# Design review: a nanobody against a Moraxella lincolnii DUF11 protein

The starting design is a nanobody (VHH) that sits against strands and neighbouring loops of a DUF11 domain-containing protein from Moraxella lincolnii.

Target sequence: MPLNAQTQLVRGNVIEYHVYLTNTNNDRIRTMKANITISNGVQLLGAVSPEATMGSVDGQNFYPMPLRTQVGGQIQPILLGQYKALQWQIEDVGLNQTANVSYRVVVE

Starting design: QVQLQESGGGVVGPGGSLRLACAFSGRGFSRAIIAWFRQTPGEERDFVAAINSAGKPLSYGDFVEGRFTITRDNAKNTVNLQMNFLKPEDTADYYCAAAEGTSLYLYFKYWGQGTQVTVSS

All structures and outcomes here are computed, and none is measured. Numbering runs sequentially along each chain, without an antibody scheme, and residues are the binder's unless marked as the target's.

CDR3 supplies most of the interface. Leu104 and Leu106 form backbone-to-backbone hydrogen bonds with target strand residues Gln70 and Arg68, while Thr102, Tyr105 and Tyr107 gather around target Tyr63. In CDR2, Leu58 rests on target Ile75. From the framework, Phe37 and Trp111 cover target Pro66, and Arg45 forms a salt bridge with target Glu51.

Each trial modifies the parent, meaning the best design so far.

## Trial 1: p.Tyr105Pro

Tyr105 nestles among target Val57, Tyr63, Leu67, Thr69 and Ile78. Swapping it for proline likely makes a much looser binder than the parent. No reliable pose emerges, perhaps because this version of CDR3 cannot make up for the lost ring.

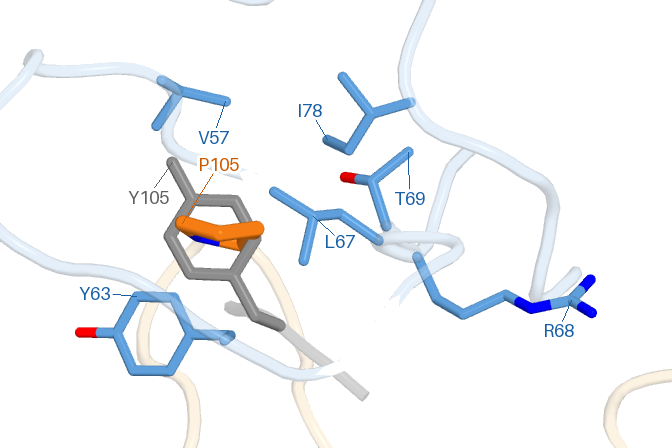
p.Tyr105Pro near target Tyr63 and Leu67, with the old side chain gray, the new one orange and target residues blue. Here and below, any dashes link polar atoms that lie close in one sampled model; the text follows the consensus of the predictions, so the two can differ.

## Trial 2: p.Ser103Gly + p.Tyr105Pro

The same proline comes with glycine at CDR3's Ser103, which only grazes target Gln70. With these swaps, the modelled complex weakens sharply. The binder finds no dependable placement, so added flexibility apparently does not compensate.

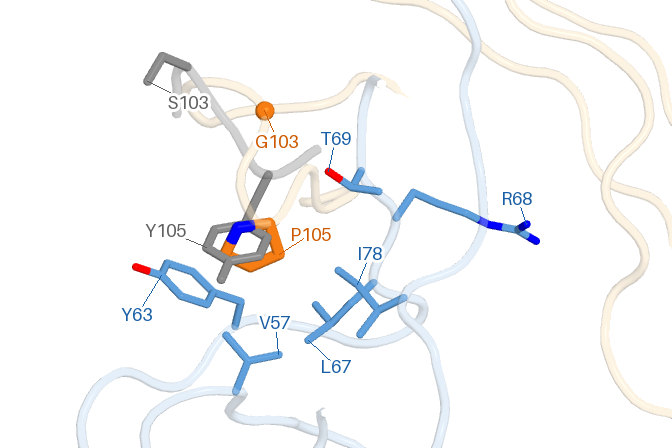
p.Ser103Gly + p.Tyr105Pro beside target Tyr63, Leu67 and Thr69.

## Trial 3: p.Tyr105Trp + p.Tyr107Thr

Both tyrosines lie against target Tyr63, and Tyr107 also meets target Pro64. The variant is predicted to be affinity-lowering. The pose changes: Trp105 leans on and hydrogen-bonds to target Gln70, while Thr107 has no lasting partner. Leaving the patch around target Tyr63 plausibly costs more than the new bond returns.

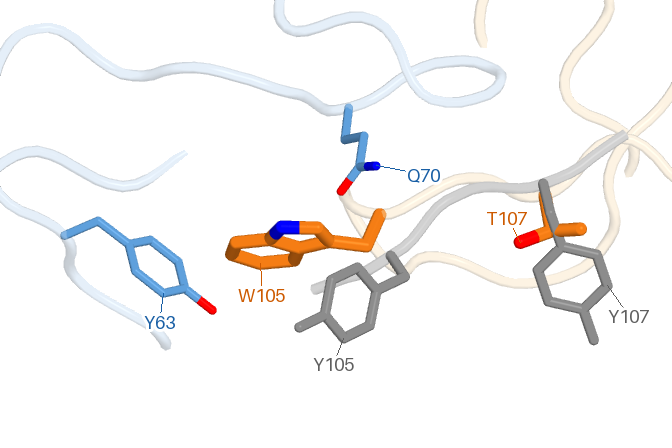
p.Tyr105Trp + p.Tyr107Thr with target Tyr63 and Gln70, the old binder overlaid on the new pose.

## Trial 4: p.Tyr105Arg + p.Leu106Lys

Tyr105 occupies a largely nonpolar patch, and the Leu106 side chain contacts target Ile75. The pair is a large predicted loss for binding. No convincing pose forms, possibly because charged groups are costly to bury here.

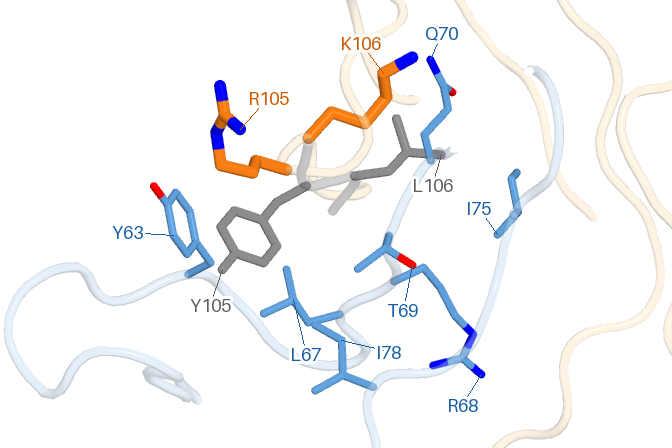
p.Tyr105Arg + p.Leu106Lys overlaid on the parent's pose, near target Leu67, Arg68 and Ile75.

## Trial 5: p.Tyr105Phe + p.Tyr107Phe

Both rings beside target Tyr63 lose their hydroxyls. This likely leaves the binder far looser than the parent. Its placement becomes uncertain, which the contacts do not explain, as neither hydroxyl has an evident bond to the target.

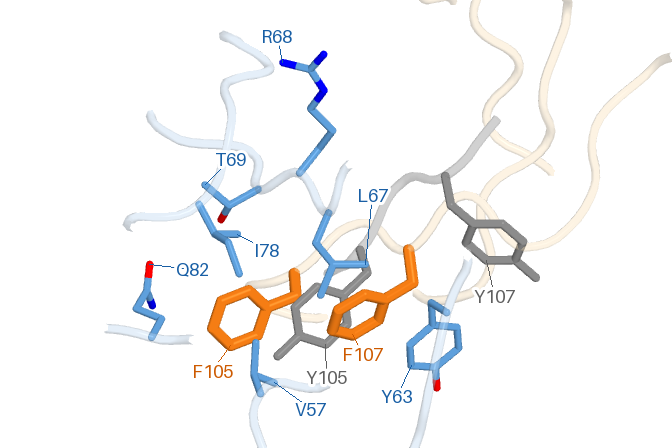
p.Tyr105Phe + p.Tyr107Phe with target Tyr63, Ile78 and Gln82.

## Trial 6: p.Thr102Val + p.Tyr105Pro

Thr102 and Tyr105 both contact target Tyr63. Owing to these swaps, the complex is expected to weaken greatly. There is no trustworthy pose, suggesting that a more hydrophobic residue at 102 cannot stand in for the ring.

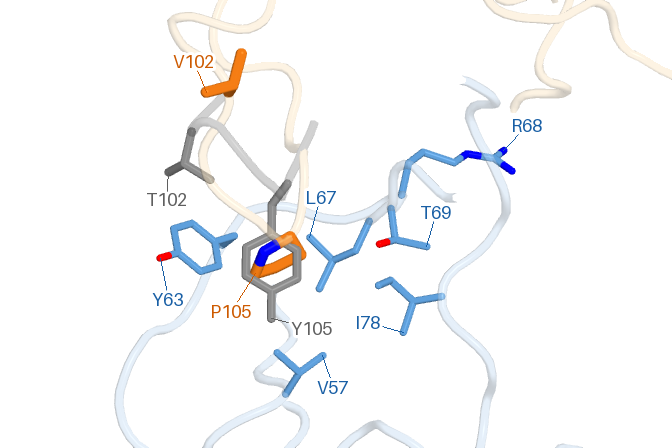
p.Thr102Val + p.Tyr105Pro beside target Val57, Tyr63 and Leu67.

## Trial 7: p.Leu104Phe + p.Phe108Tyr

In CDR3, Leu104 pairs its backbone with target Gln70, and Phe108 brushes target Pro66. The variant is modelled as strongly affinity-lowering. No clear pose results, and either swap could be responsible.

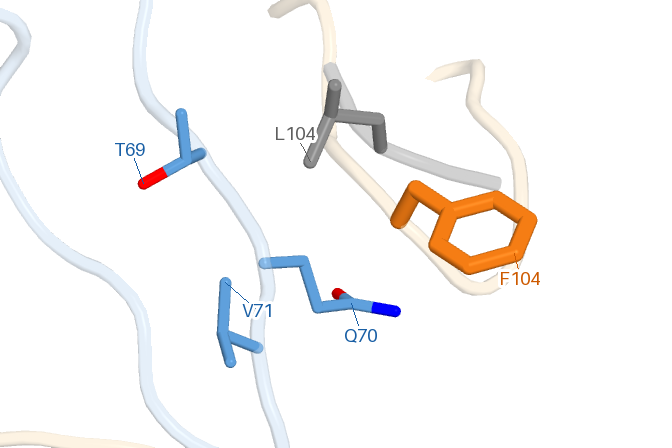
p.Leu104Phe overlaid on the parent's pose, by target Thr69, Gln70 and Val71.

## Trial 8: p.Gly28Ser + p.Leu106Phe

Gly28 in CDR1 has no stable target contact, whereas Leu106 engages target Arg68 and Ile75. The pair is predicted to be roughly binding-neutral and is not kept.

Ser28 stays unengaged. Phe106 retains the backbone bond and lies across target Arg68, Thr69 and Ile75. Gains such as Phe108 meeting target Arg68 may be offset by losses, including the Arg45 salt bridge and the contact of Phe37 with target Pro66.

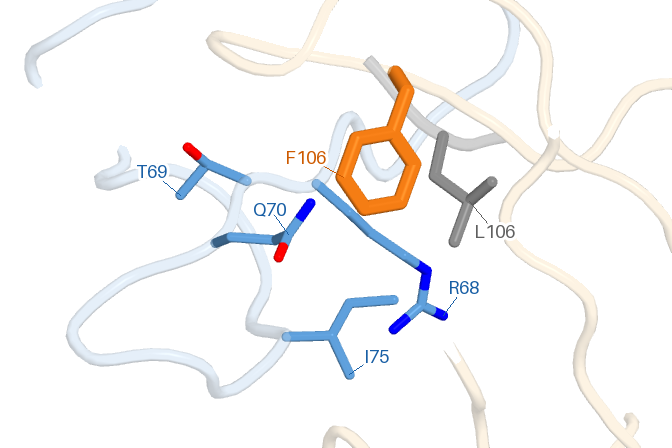
p.Leu106Phe with target Arg68, Thr69 and Ile75.

## Trial 9: p.Thr102Leu

Thr102 rests against target Tyr63. Leucine here likely gives a much looser binder than the parent. No credible pose remains, so this spot may suit a small or polar side chain.

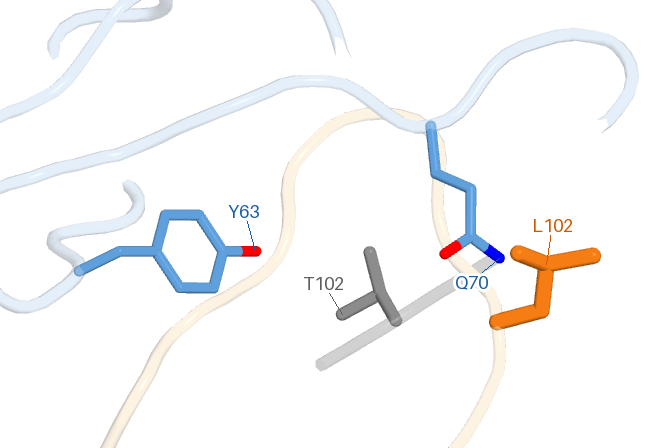
p.Thr102Leu overlaid on the parent's pose, near target Tyr63 and Gln70.

## Trial 10: p.Leu104Tyr

Leu104 holds target Gln70 through its backbone. With tyrosine, the predicted complex strengthens, and this variant becomes the parent.

Tyr104 keeps that bond and adds packing against target Thr69 and Val71, although Thr102 leaves target Tyr63. Broader coverage of the strand probably helps, though the earlier phenylalanine variant cautions that a ring may not be enough.

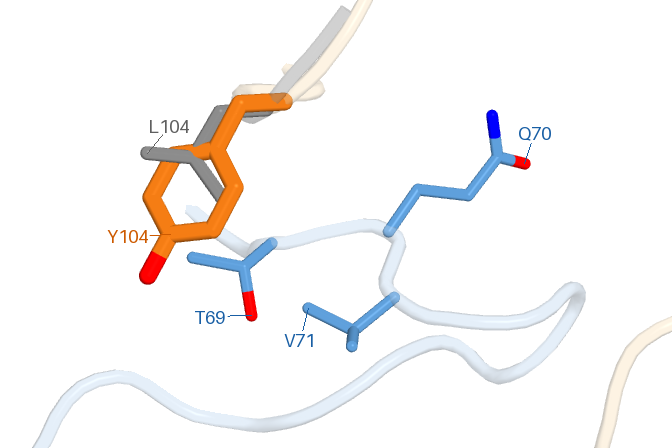
p.Leu104Tyr beside target Thr69, Gln70 and Val71.

## Trial 11: p.Tyr104Leu + p.Tyr105Lys

Tyr104 covers target Thr69 and Val71, and Tyr105 contacts target Tyr63, Leu67, Thr69 and Ile78. The variant is computed to be severely affinity-lowering. It has no settled pose, plausibly because it both undoes the gain at 104 and brings charge to a nonpolar patch.

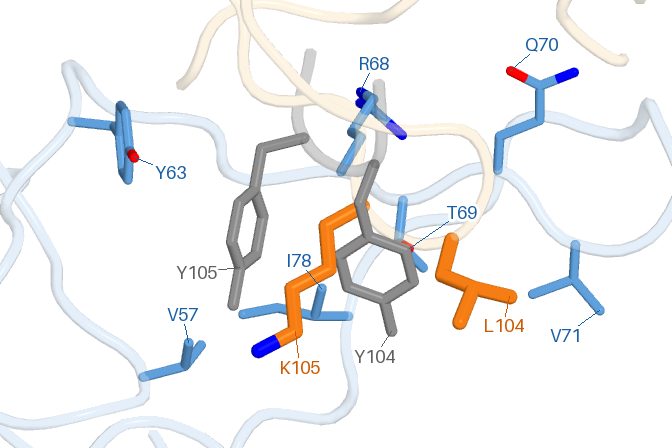
p.Tyr104Leu + p.Tyr105Lys with target Tyr63, Val71 and Ile78.

## Trial 12: p.Ser59Ile + p.Tyr104Phe

Ser59 in CDR2 skims target Gln74 and Ile75, while Tyr104 lies along the target strand. The pair is a heavy predicted loss for binding, with no reliable pose. Both Phe104 variants fare poorly, hinting that the hydroxyl matters, but each carries a second swap.

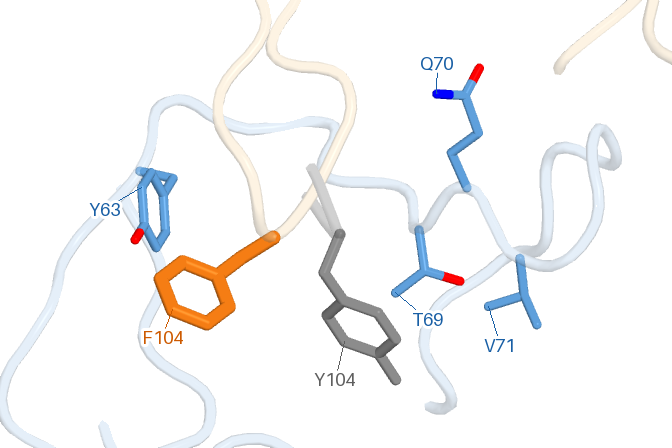
p.Tyr104Phe overlaid on the parent's pose, near target Thr69 and Val71.

## Trial 13: p.Tyr105Pro + p.Tyr107Trp

Tyr105 sits in the patch around target Leu67, and Tyr107 on target Tyr63 and Pro64. Together these swaps likely make a tighter binder than the parent, and both carry forward.

Pro105 fits against target Val57, Tyr63, Leu67 and Ile78, and Trp107 keeps its predecessor's partners. Tyr104 gives up target Val71 and the backbone bond to target Gln70, instead contacting target Ile78 and hydrogen-bonding to target Gln82. Framework Phe47 reaches target Arg68. Given its earlier results, proline seems to need support from Tyr104, Trp107 or both.

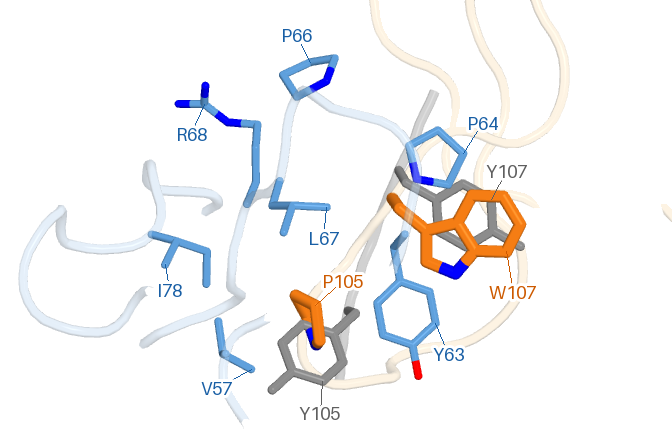
p.Tyr105Pro + p.Tyr107Trp among target Val57, Tyr63, Pro64 and Leu67.

## Trial 14: p.Ile33Ser

Ile33 in CDR1 makes only glancing contact with target Gln70 and Ile75. Owing to this swap, the modelled complex weakens drastically. The pose becomes uncertain, an effect such light contacts do not explain.

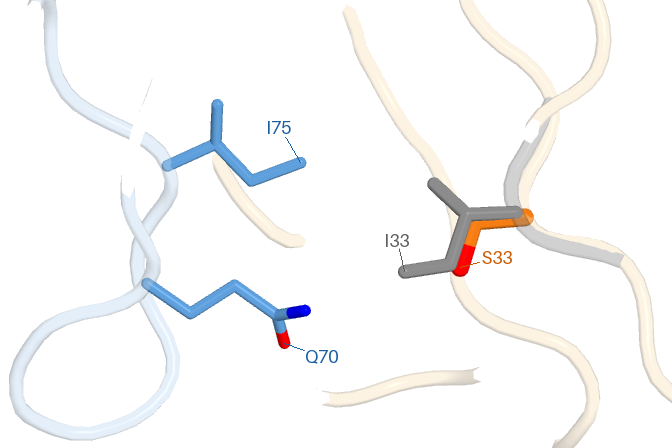
p.Ile33Ser overlaid on the parent's pose, by target Gln70 and Ile75.

## Trial 15: p.Ser59Ala + p.Leu106Arg

Ser59 now hydrogen-bonds to the backbone of target Ile75, a residue that Leu106 also touches. The variant is predicted to be strongly affinity-lowering. No dependable pose appears, which could reflect the lost bond or a positive charge placed near target Arg68 and Ile75.

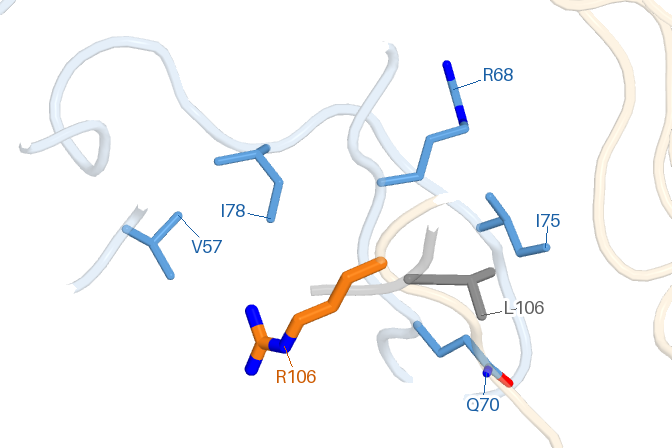
p.Leu106Arg overlaid on the parent's pose, near target Arg68 and Ile75.

## Trial 16: p.Ile33Ser + p.Leu58Ser

Ile33 lies at the fringe of the interface, while Leu58 contacts target Ile75 and bonds through its backbone to target Gln74. The pair is a predicted gain for binding and gives the new parent.

Ser33 remains peripheral, and Ser58 keeps target Ile75 but loses the bond. In CDR2, Ala50 now meets target Ile75, and Asn52 hydrogen-bonds to the backbone of target Gly73. Phe108 gains target Arg68, while Pro105 loses target Ile78. Shrinking both side chains may let CDR2 settle against the target. Ser33 alone is unfavourable, and Ser58 alone is untested.

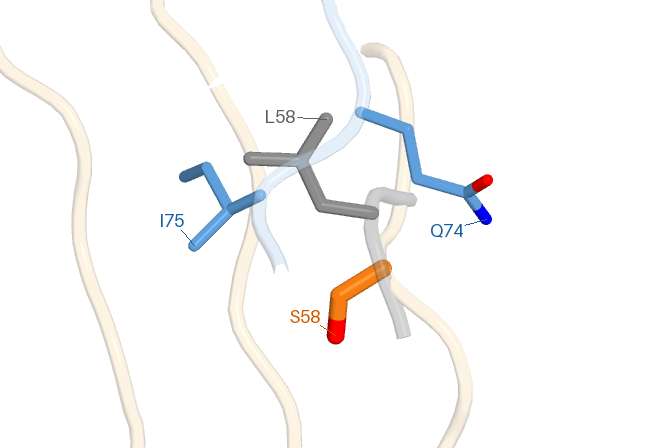
p.Leu58Ser with target Gln74 and Ile75, the old binder overlaid on the new pose.

## Trial 17: p.Ala50Tyr + p.Asn52Gln

Ala50 touches target Ile75, and Asn52 bonds to target Gly73. Enlarging both likely makes a looser binder, so the parent stands.

Tyr50 still contacts target Ile75, but Gln52 loses the bond and merely grazes target Gln70. Phe47 shifts onto target Ile75 as Leu106 leaves it, and neither Phe47 nor Phe108 stays on target Arg68. The extra bulk probably disturbs a close fit.

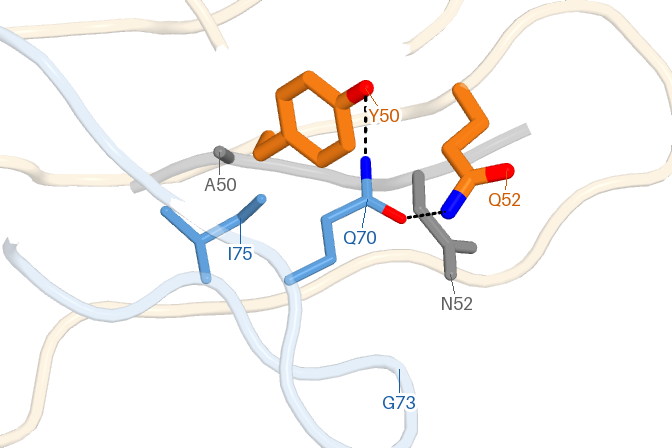
p.Ala50Tyr + p.Asn52Gln beside target Gln70, Gly73 and Ile75.

## Final design: p.Ile33Ser + p.Leu58Ser + p.Leu104Tyr + p.Tyr105Pro + p.Tyr107Trp

The best design comes from trial 16: QVQLQESGGGVVGPGGSLRLACAFSGRGFSRASIAWFRQTPGEERDFVAAINSAGKPSSYGDFVEGRFTITRDNAKNTVNLQMNFLKPEDTADYYCAAAEGTSYPLWFKYWGQGTQVTVSS

It is predicted to bind far better than the start, although confidence in its modelled interface is only moderate.

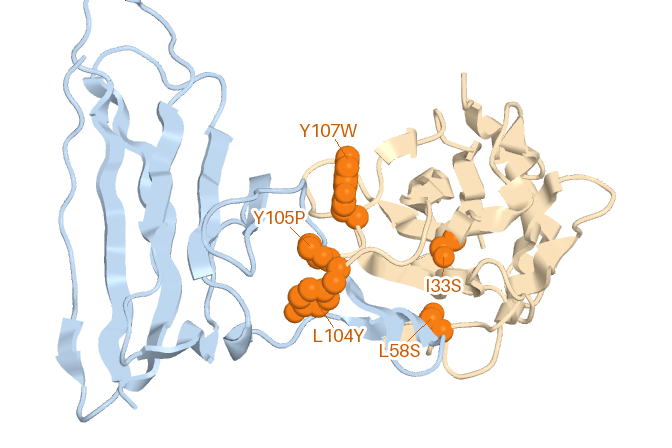
The final complex, with the target pale blue, the binder pale orange and side chains that differ from the start as orange spheres.

## What this target wants

The predictions favour a CDR3 that covers the target's Val57, Tyr63, Pro64, Leu67 and Ile78 with rings: tyrosine at 104, whose hydroxyl can also hydrogen-bond, and proline at 105 together with tryptophan at 107. Position 106 pairs its backbone with target Arg68 and suits a hydrophobic side chain, leucine or phenylalanine, beside target Ile75.

Around this core, they favour small residues facing target Gly73 to Ile75: Ala50, Asn52, and Ser33 paired with Ser58. Phe47 and Phe108 lie against target Arg68, and Phe37 against target Pro66.

They disfavour variants with positive charge at 105 or 106, leucine at 102, phenylalanine at 104, or added bulk at 50 and 52, though most of that evidence comes from paired swaps. Pro105 and Ser33 are favoured only with their accompanying swaps, so avoid transferring either alone.